User: The target is a VWFA domain-containing protein from Pseudomonadota.

Target sequence: MRRSIQVLRSFAFTCLALSAALPAHAGLTNDVPSCYAANKIAPPQAPYDQLIYVLIDQTVLLDATLQKSVLDNVQSMLKAGTKFVIAEFSAFSQGHYLNVLHTGVIERPIPPAEEGNVVMSRLRDFHTCMLQQLVYGQRLAVATTAQVLKSGTSNLDQSDILMALKSVSPAVAQEKVARKLVFVVTDGLENSSVTSFYARNAVRHINPDVELKKAQDNNLFGDFGSARIYVLGTGVMQPAANGSTSARNGYRDPKTLLDLKQFWSGYFSRSNARLVEFGEPALLEPLSW

Starting minibinder sequence: MLKFFLVLFIHPGGMGEFVLEAPDEAAARRRAAEILEREYPGEEITINVVEVRSPEDLDRPLREGAGSRRNLADYANVRRLR

The predicted pose of the binder on its target:
């Protein structure tokens, strides 16, 4: 909340004060020091060719097994030539906001054919830096993801998943890379001013076509630039102040989960993306490029 | 009142990490910068701070890289700084 508001005010202040300024609104805030810059080597034109965008719904509380699955999957995707973004969203009072916690580039190494253009001592220092950069980037991304997963809460009644996804999509679409993966950690249960997947204090059967029309009518489709989408956390039962037997029984009904998957598959398809797996709650296959 | 923060840093000599207790992220970042200026005076150091649940989260296995586990252990002993 407070950091998200400060970030928004900072962006607005910067844009206003420096109309010709260079703040990157959807841009690259790289929290991982460049090994090229550190060793005074000209960087490649494309320092990464893969993007993983991790988006975590703060309204969902995962058990330890699911949290470990998320962390293991994020770590496995972080190799040379990869940009990561770790972001969270919640159903907070103004609705639709996104908080990007860390962005980092694990850089592509110098191609072996080009290494002869670099003084040997500088090349040796560069290779050491690249190994350290990989460990640093992995540790930052995984620790940040764990922080976000730990801070999840069932205290919020609203979940603005559609607006969060729309808000993320330009940052994904703008990346000029061969492989894009968006890893969404959510139960998939929209509960917003646009629509609610609840009725009578229980998860309801949705009609996917009706809900897709609502998304269309409210301009909630995004453009993910042909990204592959994985969702983890659907079917997770919240612990219960309002977890009546009826709410639990509805969410475990196979038709309810099938309808939910059909809605999300349609949402991503209409948002220039492809839902690769819809975890119920866990992924059966690990994240892959 | 006090929370645990993992501090990650990179300086010209390598990378490292340690744990702080602090009331919030801004306090943790200021204290980390003070510690690192004392340890590496005049060096350009990149610092990132991540809140963790407990010191036990620091022993959570992560993928091994070029970084030394010994280097991590050396810095992990800096836990309570005022």
């Amino acid at each position: 909340m407070r950091r998200s508001i400060q970030v928004l005010r900072s962006f607005a202040f910067t844009c206003l004060a420096l109309s010709a300024a260079l703040p990157a609104h959807a841009g690259l805030t790289n929290d991982v020091p460049s090994c090229y810059a550190a060793n005074k080597i000209a960087p490649p034109q494309a320092p990464y060719d893969q993007l993983i965008y991790v988006l975590i719904d703060q309204t969902v509380l995962l058990d330890a097994t699911l949290q470990k699955s998320v962390l293991d999957n994020v770590q496995s995707m972080l190799k040379a030539g990869t940009k990561f973004v770790i972001a969270e969203f919640s159903a907070f009072s103004q609705g639709h906001y996104l908080n990007v916690l860390h962005t980092g580039v694990i850089e592509r190494p110098i191609p072996p054919a080009e290494e002869g253009n670099v003084v040997m001592s500088r090349l040796r220092d560069f290779h050491t830096c690249m190994l350290q950069q990989l460990v640093y980037g992995q540790r930052l991304a995984v620790a940040t993801t764990a922080q976000v997963l730990k801070s999840g809460t069932s205290n919020l009644d609203q979940s603005d998943i559609l607006m969060a996804l729309k808000s993320v999509s330009p940052a994904v679409a703008q990346e000029k890379v061969a492989r894009k993966l968006v890893f969404v950690v959510t139960d998939g249960l929209e509960n917003s001013s646009v629509t609610s997947f609840y009725a009578r204090n229980a998860v309801r059967h949705i009609n996917p076509d009706v809900e897709l029309k609502k998304a269309q009518d409210n301009n909630l489709f995004g453009d993910f630039g042909s990204a592959r989408i994985y969702v983890l956390g659907t079917g997770v039962m919240q612990p219960a102040a309002n977890g009546s037997t009826s709410a639990r029984n509805g969410y475990r009904d196979p038709k309810t989960l099938l309808d939910l998957k059909q809605f999300w598959s349609g949402y991503f398809s209409r948002s220039n993306a492809r839902l690769v797996e819809f975890g119920e709650p866990a992924l059966l296959e690990p994240l892959s490029w | 009142m006090l929370k645990f923060f993992l501090v990650l840093f990179i300086h010209p000599g390598g990378m490292g990490e340690f744990v702080l207790e602090a009331p919030d992220e801004a306090a943790a970042r200021r204290r980390a910068a003070e510690i690192l200026e004392r340890e590496y005076p005049g060096e350009e150091i990149t610092i990132n701070v991540v809140e963790v649940r407990s010191p036990e989260d620091l022993d959570r296995p992560l993928r091994e890289g070029a970084g030394s586990r010994r280097n991590l252990a050396d810095y992990a002993n800096v836990r309570r700084l005022r």

All structures and binding outcomes here are predictions from computed models, not measurements.

For the first trial, is the binder improved by the loop mutation Pro61Gln?

Advisor: Pro61 has no assignable contacts, because the starting binder cannot be placed reliably on the target. Predicted binding worsens with the mutation. The placement stays uncertain, so contacts cannot say why, and the start remains the working design.

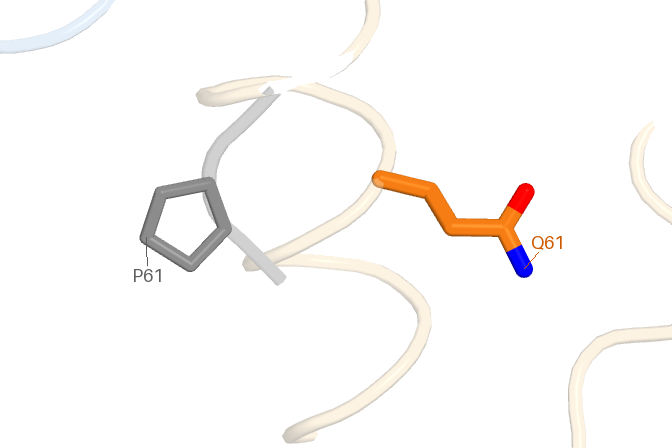
Pro61Gln, with the old binder overlaid on the new pose; old side chains are gray, new ones orange, and target residues, when close enough to draw, blue. Here and below, any dashes link polar atoms that lie close in one sampled model; a bond that most other predictions lack is treated as absent in the text.

User: My colleague thinks Arg60Ala, in the same loop, weakens binding. Does it?

Advisor: Arg60's partners are equally uncertain. Predicted binding is comparable, and the binder still has no dependable pose, so Arg60 stays.

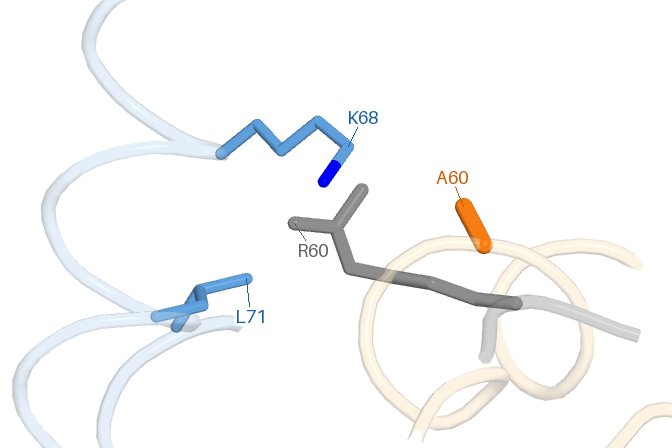
Arg60Ala, with target Lys68 and Leu71.

User: Consider Leu8Lys, in the binder's first strand. Does it raise, lower or preserve binding?

Advisor: Leu8's contacts cannot be assigned either. The mutation lowers predicted binding and is dropped. Without a trustworthy pose, the cause is unclear.

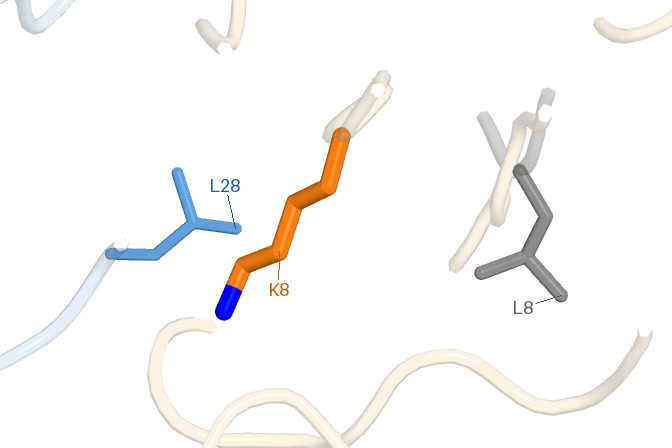
Leu8Lys, overlaid in the new pose, with target Leu28.

User: Gain, loss or no change from Arg63Pro, at another loop position without clear partners?

Advisor: A large predicted gain, and this becomes the working design. Pro63 makes no consistent target contact in this model, so direct interactions do not explain it. Proline restricts the backbone and may hold the loop in a shape suited to docking.

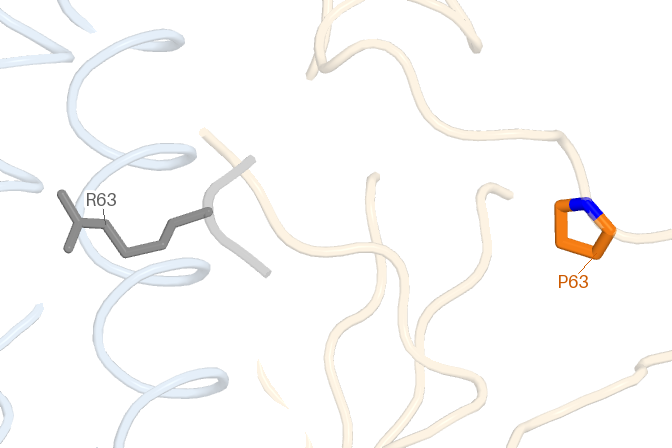
Arg63Pro, overlaid in the new pose, with no target residue near enough to draw.

User: Ile10, in the first strand, rests against target Pro33, Gln132 and Tyr136. How does Ile10Ala affect affinity?

Advisor: Predicted affinity increases greatly, and the mutation is kept. Ala10 touches only Pro33, and the pose shifts. Binder Met15 leaves target Val135 for Pro33 and Gln132, making a backbone hydrogen bond to the latter. Binder Asn48 and Asp57 lose their packing against target His102 and Lys150, respectively. Isoleucine may have been too bulky to allow this seating.

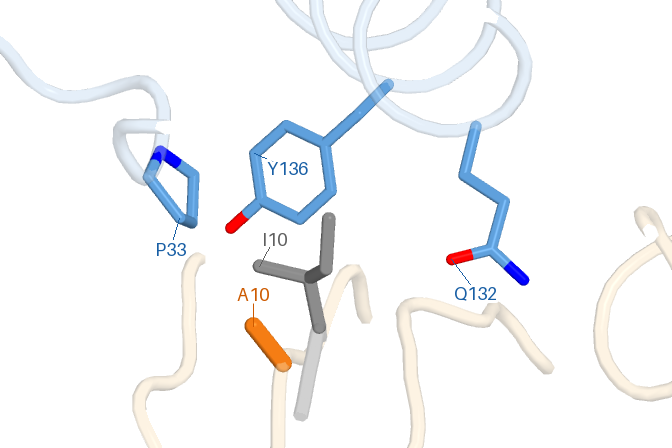
Ile10Ala, with target Pro33, Gln132 and Tyr136.

User: Binder Leu8 now lies against target Tyr136, Arg139 and Leu140. What would you expect from Leu8Ile?

Advisor: Expect much weaker binding, so Leu8 stays. Isoleucine touches the same residues, leaving the loss unexplained by contacts alone. Its branch nearer the backbone may fit this helical surface less well.

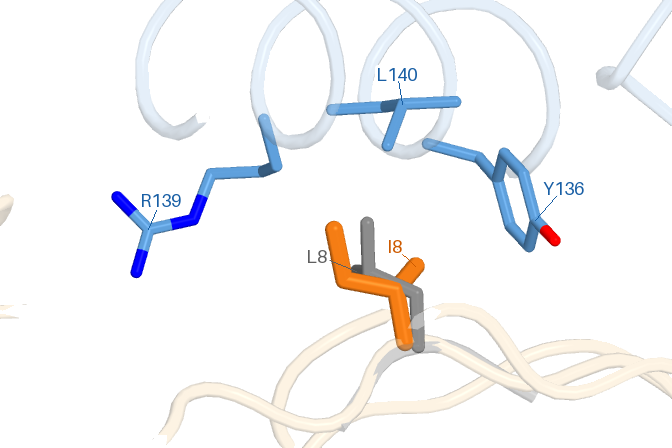
Leu8Ile, with target Tyr136, Arg139 and Leu140.

User: Loop residue Arg69 has no lasting contact with the target. Is the binder improved by Arg69Phe?

Advisor: It appears so: predicted binding strengthens, and Phe69 joins the working design. Its ring settles against target Gln132, Val135 and Tyr136, while binder Ser68 gains a backbone hydrogen bond to Gln132. The ring probably covers nonpolar surface that charged arginine left unused.

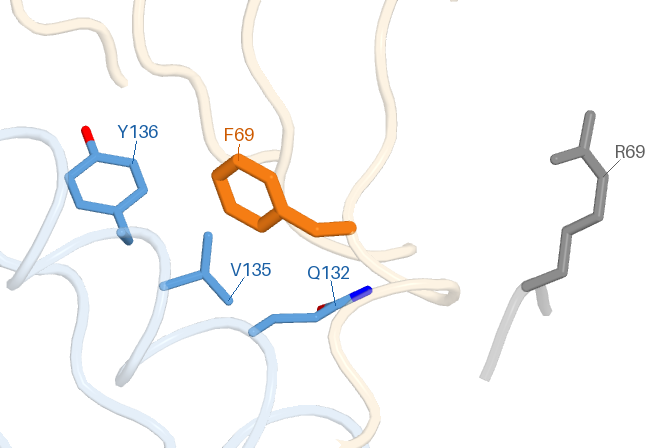
Arg69Phe, overlaid in the new pose, with target Gln132, Val135 and Tyr136.

User: Asp57, in a binder loop, touches target Leu71 and Ala146 and forms a salt bridge with Lys150. Is Asp57Glu worse, as my colleague suspects?

Advisor: No, predicted binding is comparable, and Asp57 stays. The longer glutamate only grazes Ala146 and lacks the salt bridge, suggesting that this charge pair contributes little overall.

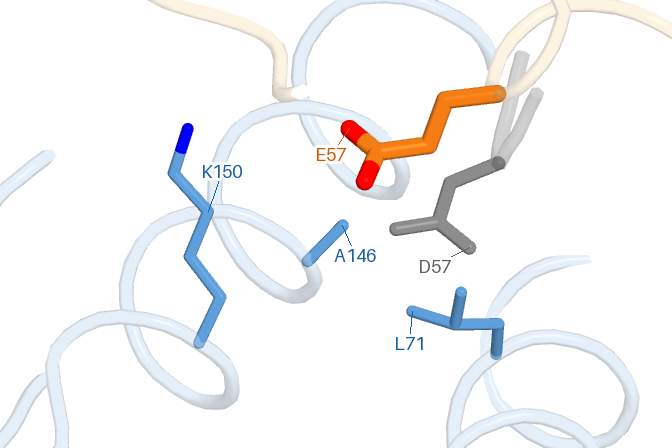
Asp57Glu, with target Leu71, Ala146 and Lys150.

User: Binder Arg60 now lies along target Leu71 and Asp72, with a salt bridge to Asp72 and a hydrogen bond to Gln75. Does Arg60Lys raise, lower or preserve binding?

Advisor: It lowers predicted binding and is set aside. Lysine keeps the salt bridge and makes a backbone hydrogen bond to target Arg139, but loses the packing and the Gln75 bond. Binder Pro61 and Ser68 also lose backbone hydrogen bonds, and Pro63 loses a contact it had acquired with target Gln138. Arginine's broad, hydrogen-bonding tip seems to matter beyond its charge once the binder is seated, which it was not when alanine was tolerated.

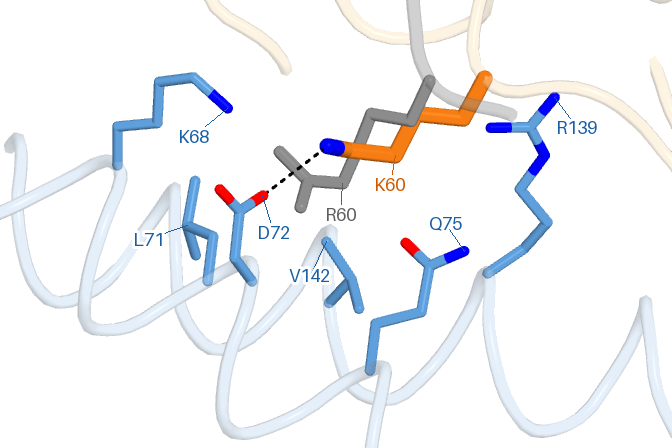
Arg60Lys, with target Leu71, Asp72, Gln75 and Arg139.

User: Besides its packing, binder Leu8 has a backbone hydrogen bond to target Tyr136. Gain, loss or no change from Leu8Ala?

Advisor: A large predicted loss, so Leu8 stays. Alanine keeps both interactions with Tyr136 but no longer reaches Arg139 or Leu140. The pose shifts: binder Glu17 and Leu62 gain contacts, while Pro63, Ser68 and Phe69 lose some. A methyl group probably cannot fill leucine's space.

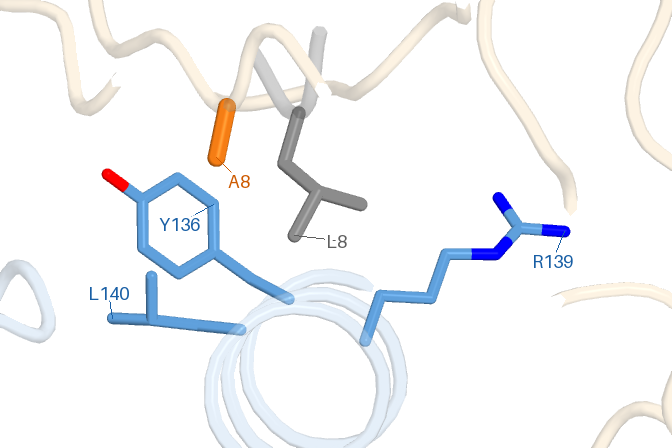
Leu8Ala, with target Tyr136, Arg139 and Leu140.

User: Binder loop residue Glu64 just brushes target Leu131. Evaluate Glu64Asp.

Advisor: There is no discernible effect on predicted affinity, and Glu64 stays. Aspartate is just as peripheral, so shortening the side chain probably costs little.

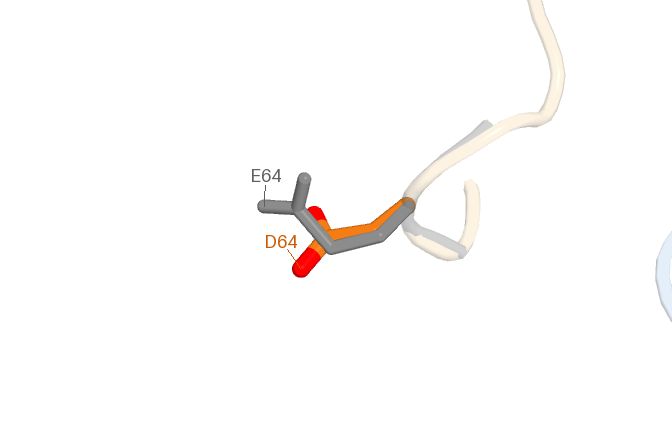
Glu64Asp, with no target residue close enough to show.

User: Binder Ala10 touches target Pro33. What would you expect from Ala10Val?

Advisor: Expect roughly unchanged binding, so Ala10 stays. Valine also touches Pro33, although binder Leu8 loses its backbone bond to target Tyr136. There seems to be room for valine where the larger isoleucine fared poorly.

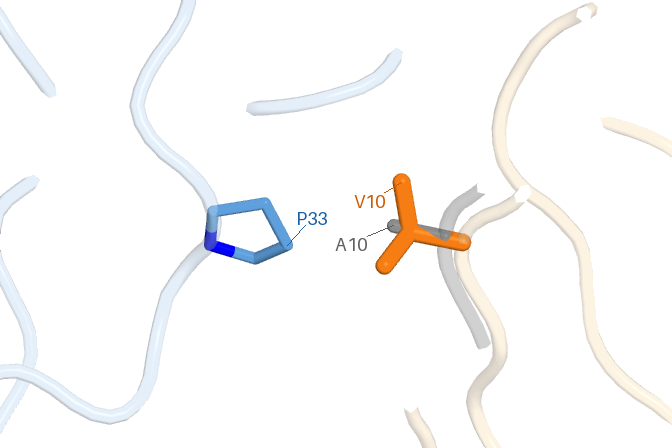
Ala10Val, with target Pro33.

User: Loop residue Leu58 contacts target Ala143 and makes a backbone hydrogen bond to Arg139. Is the binder improved by Leu58Glu?

Advisor: It appears not; predicted binding worsens, and Leu58 stays. Glutamate keeps the backbone bond but loses Ala143, and binder Arg53 comes near the likewise positive target Lys150. Lost nonpolar packing and charge repulsion may both contribute.

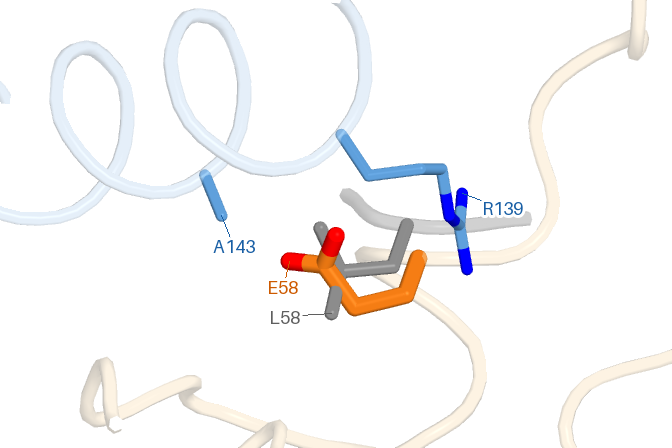
Leu58Glu, with target Arg139 and Ala143.

User: My colleague expects Leu8Asn to weaken binding, given leucine's contacts with target Tyr136, Arg139 and Leu140. Do you agree?

Advisor: Yes, predicted binding is far weaker, and the mutation is dropped. The pose shifts, leaving Asn8 against target Pro33 instead. Binder Asn48 loses target Leu140, and binder Pro63 loses target Gln138. Asparagine branches like leucine, but its polar amide probably suits this patch poorly.

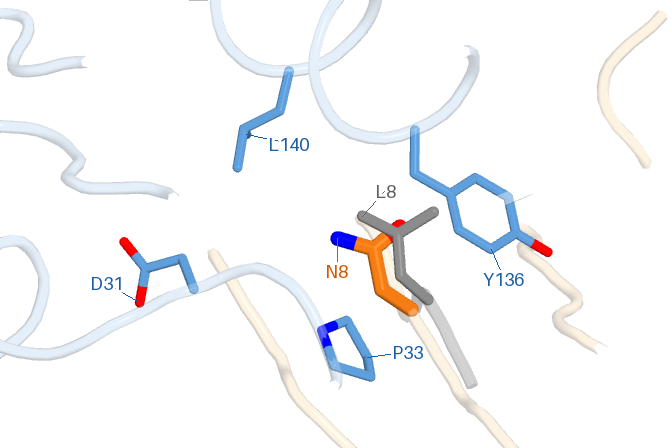
Leu8Asn, overlaid in the new pose, with target Asp31, Pro33, Tyr136 and Leu140.

User: Met15, in the binder's second strand, spans target Pro33, Gln132, Gln133 and Tyr136, with a backbone hydrogen bond to Gln132. Does Met15Pro raise, lower or preserve binding?

Advisor: It lowers predicted binding sharply, so Met15 stays. Proline retains only the packing against Gln132, which binder Phe69 now loses. New contacts from binder Leu62 and Ala66 apparently cannot compensate. Proline lacks both methionine's reach and a backbone amide hydrogen, and it may distort the strand.

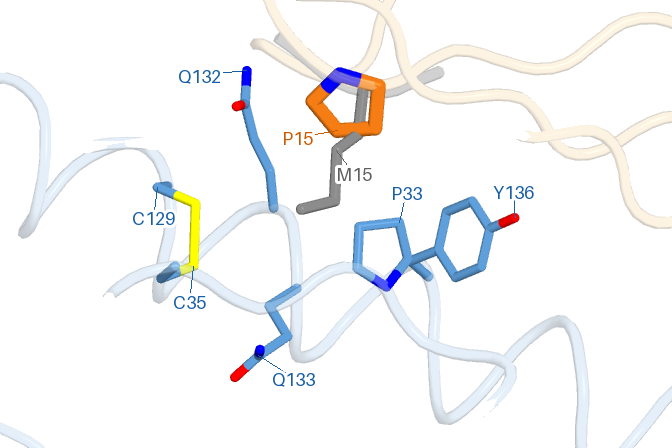
Met15Pro, with target Pro33, Gln132, Gln133 and Tyr136.

User: Leu81, in a loop near the binder's end, has no regular target partner. Gain, loss or no change from Leu81Ala?

Advisor: Essentially no predicted change, and Leu81 stays. Alanine finds no steady partner either, suggesting that the position lies outside the interface.

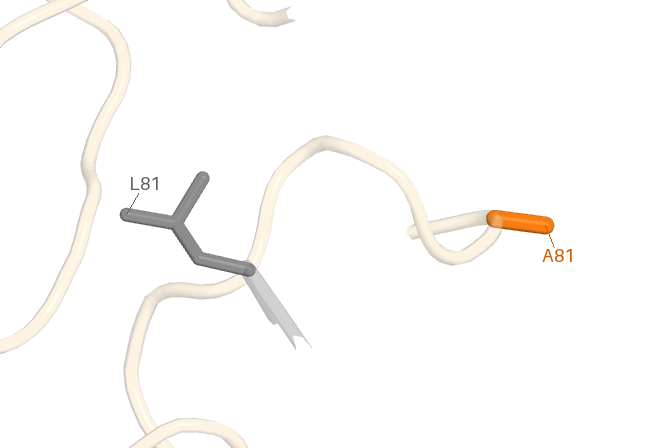
Leu81Ala, overlaid in the new pose, with no target residue in drawing range.

User: Evaluate Leu81His, at that same unengaged position.

Advisor: Predicted affinity is about the same, so the working design stands. Histidine makes no stable target contact. Binder Arg60 gains a hydrogen bond to the backbone of target Leu71, and binder Leu62 meets target Arg139, without evident benefit.

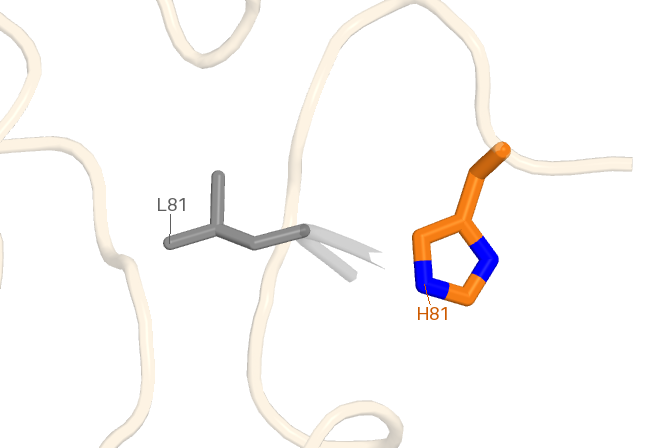
Leu81His, overlaid in the new pose, with no target residue near enough to show.

User: Which design ranks best overall, and what does this target want from a binder?

Advisor: The best carries Ile10Ala, Arg63Pro and Arg69Phe. Its interface is confidently modelled, and it is predicted to bind far better than the start.

Final sequence: MLKFFLVLFAHPGGMGEFVLEAPDEAAARRRAAEILEREYPGEEITINVVEVRSPEDLDRPLPEGAGSFRNLADYANVRRLR

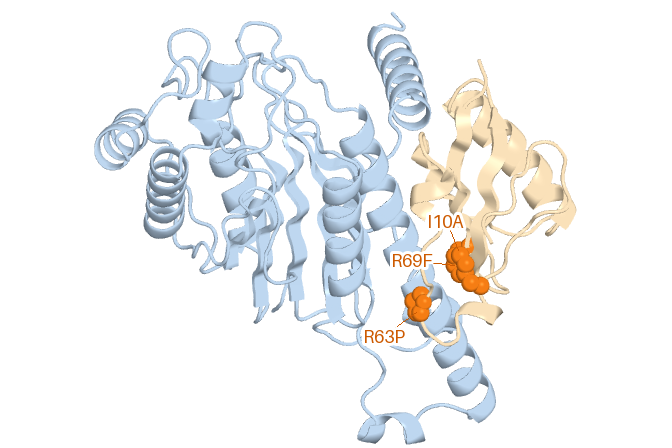
The final complex, with the target pale blue, the binder pale orange and side chains that differ from the start as orange spheres.

The predictions favor well-fitted nonpolar side chains along the target's helical surface from Gln132 to Ala143. On the binder, that means leucine at 8, methionine at 15, leucine at 58 and phenylalanine at 69. They also favor a small residue at 10, either alanine or valine, and arginine at 60 to engage target Asp72 and Gln75. Proline at 63 may shape the loop, and in the final model it rests against target Leu134, Val135 and Gln138.

Binder positions 57 and 64 tolerate either acidic residue, and 81 accepts alanine or histidine. The predictions argue against shrinking, rebranching or adding polarity to Leu8, and against isoleucine at 10, proline at 15, glutamate at 58 and lysine at 60. Glutamine at 61 is also disfavored, though that comparison lacks a reliable pose.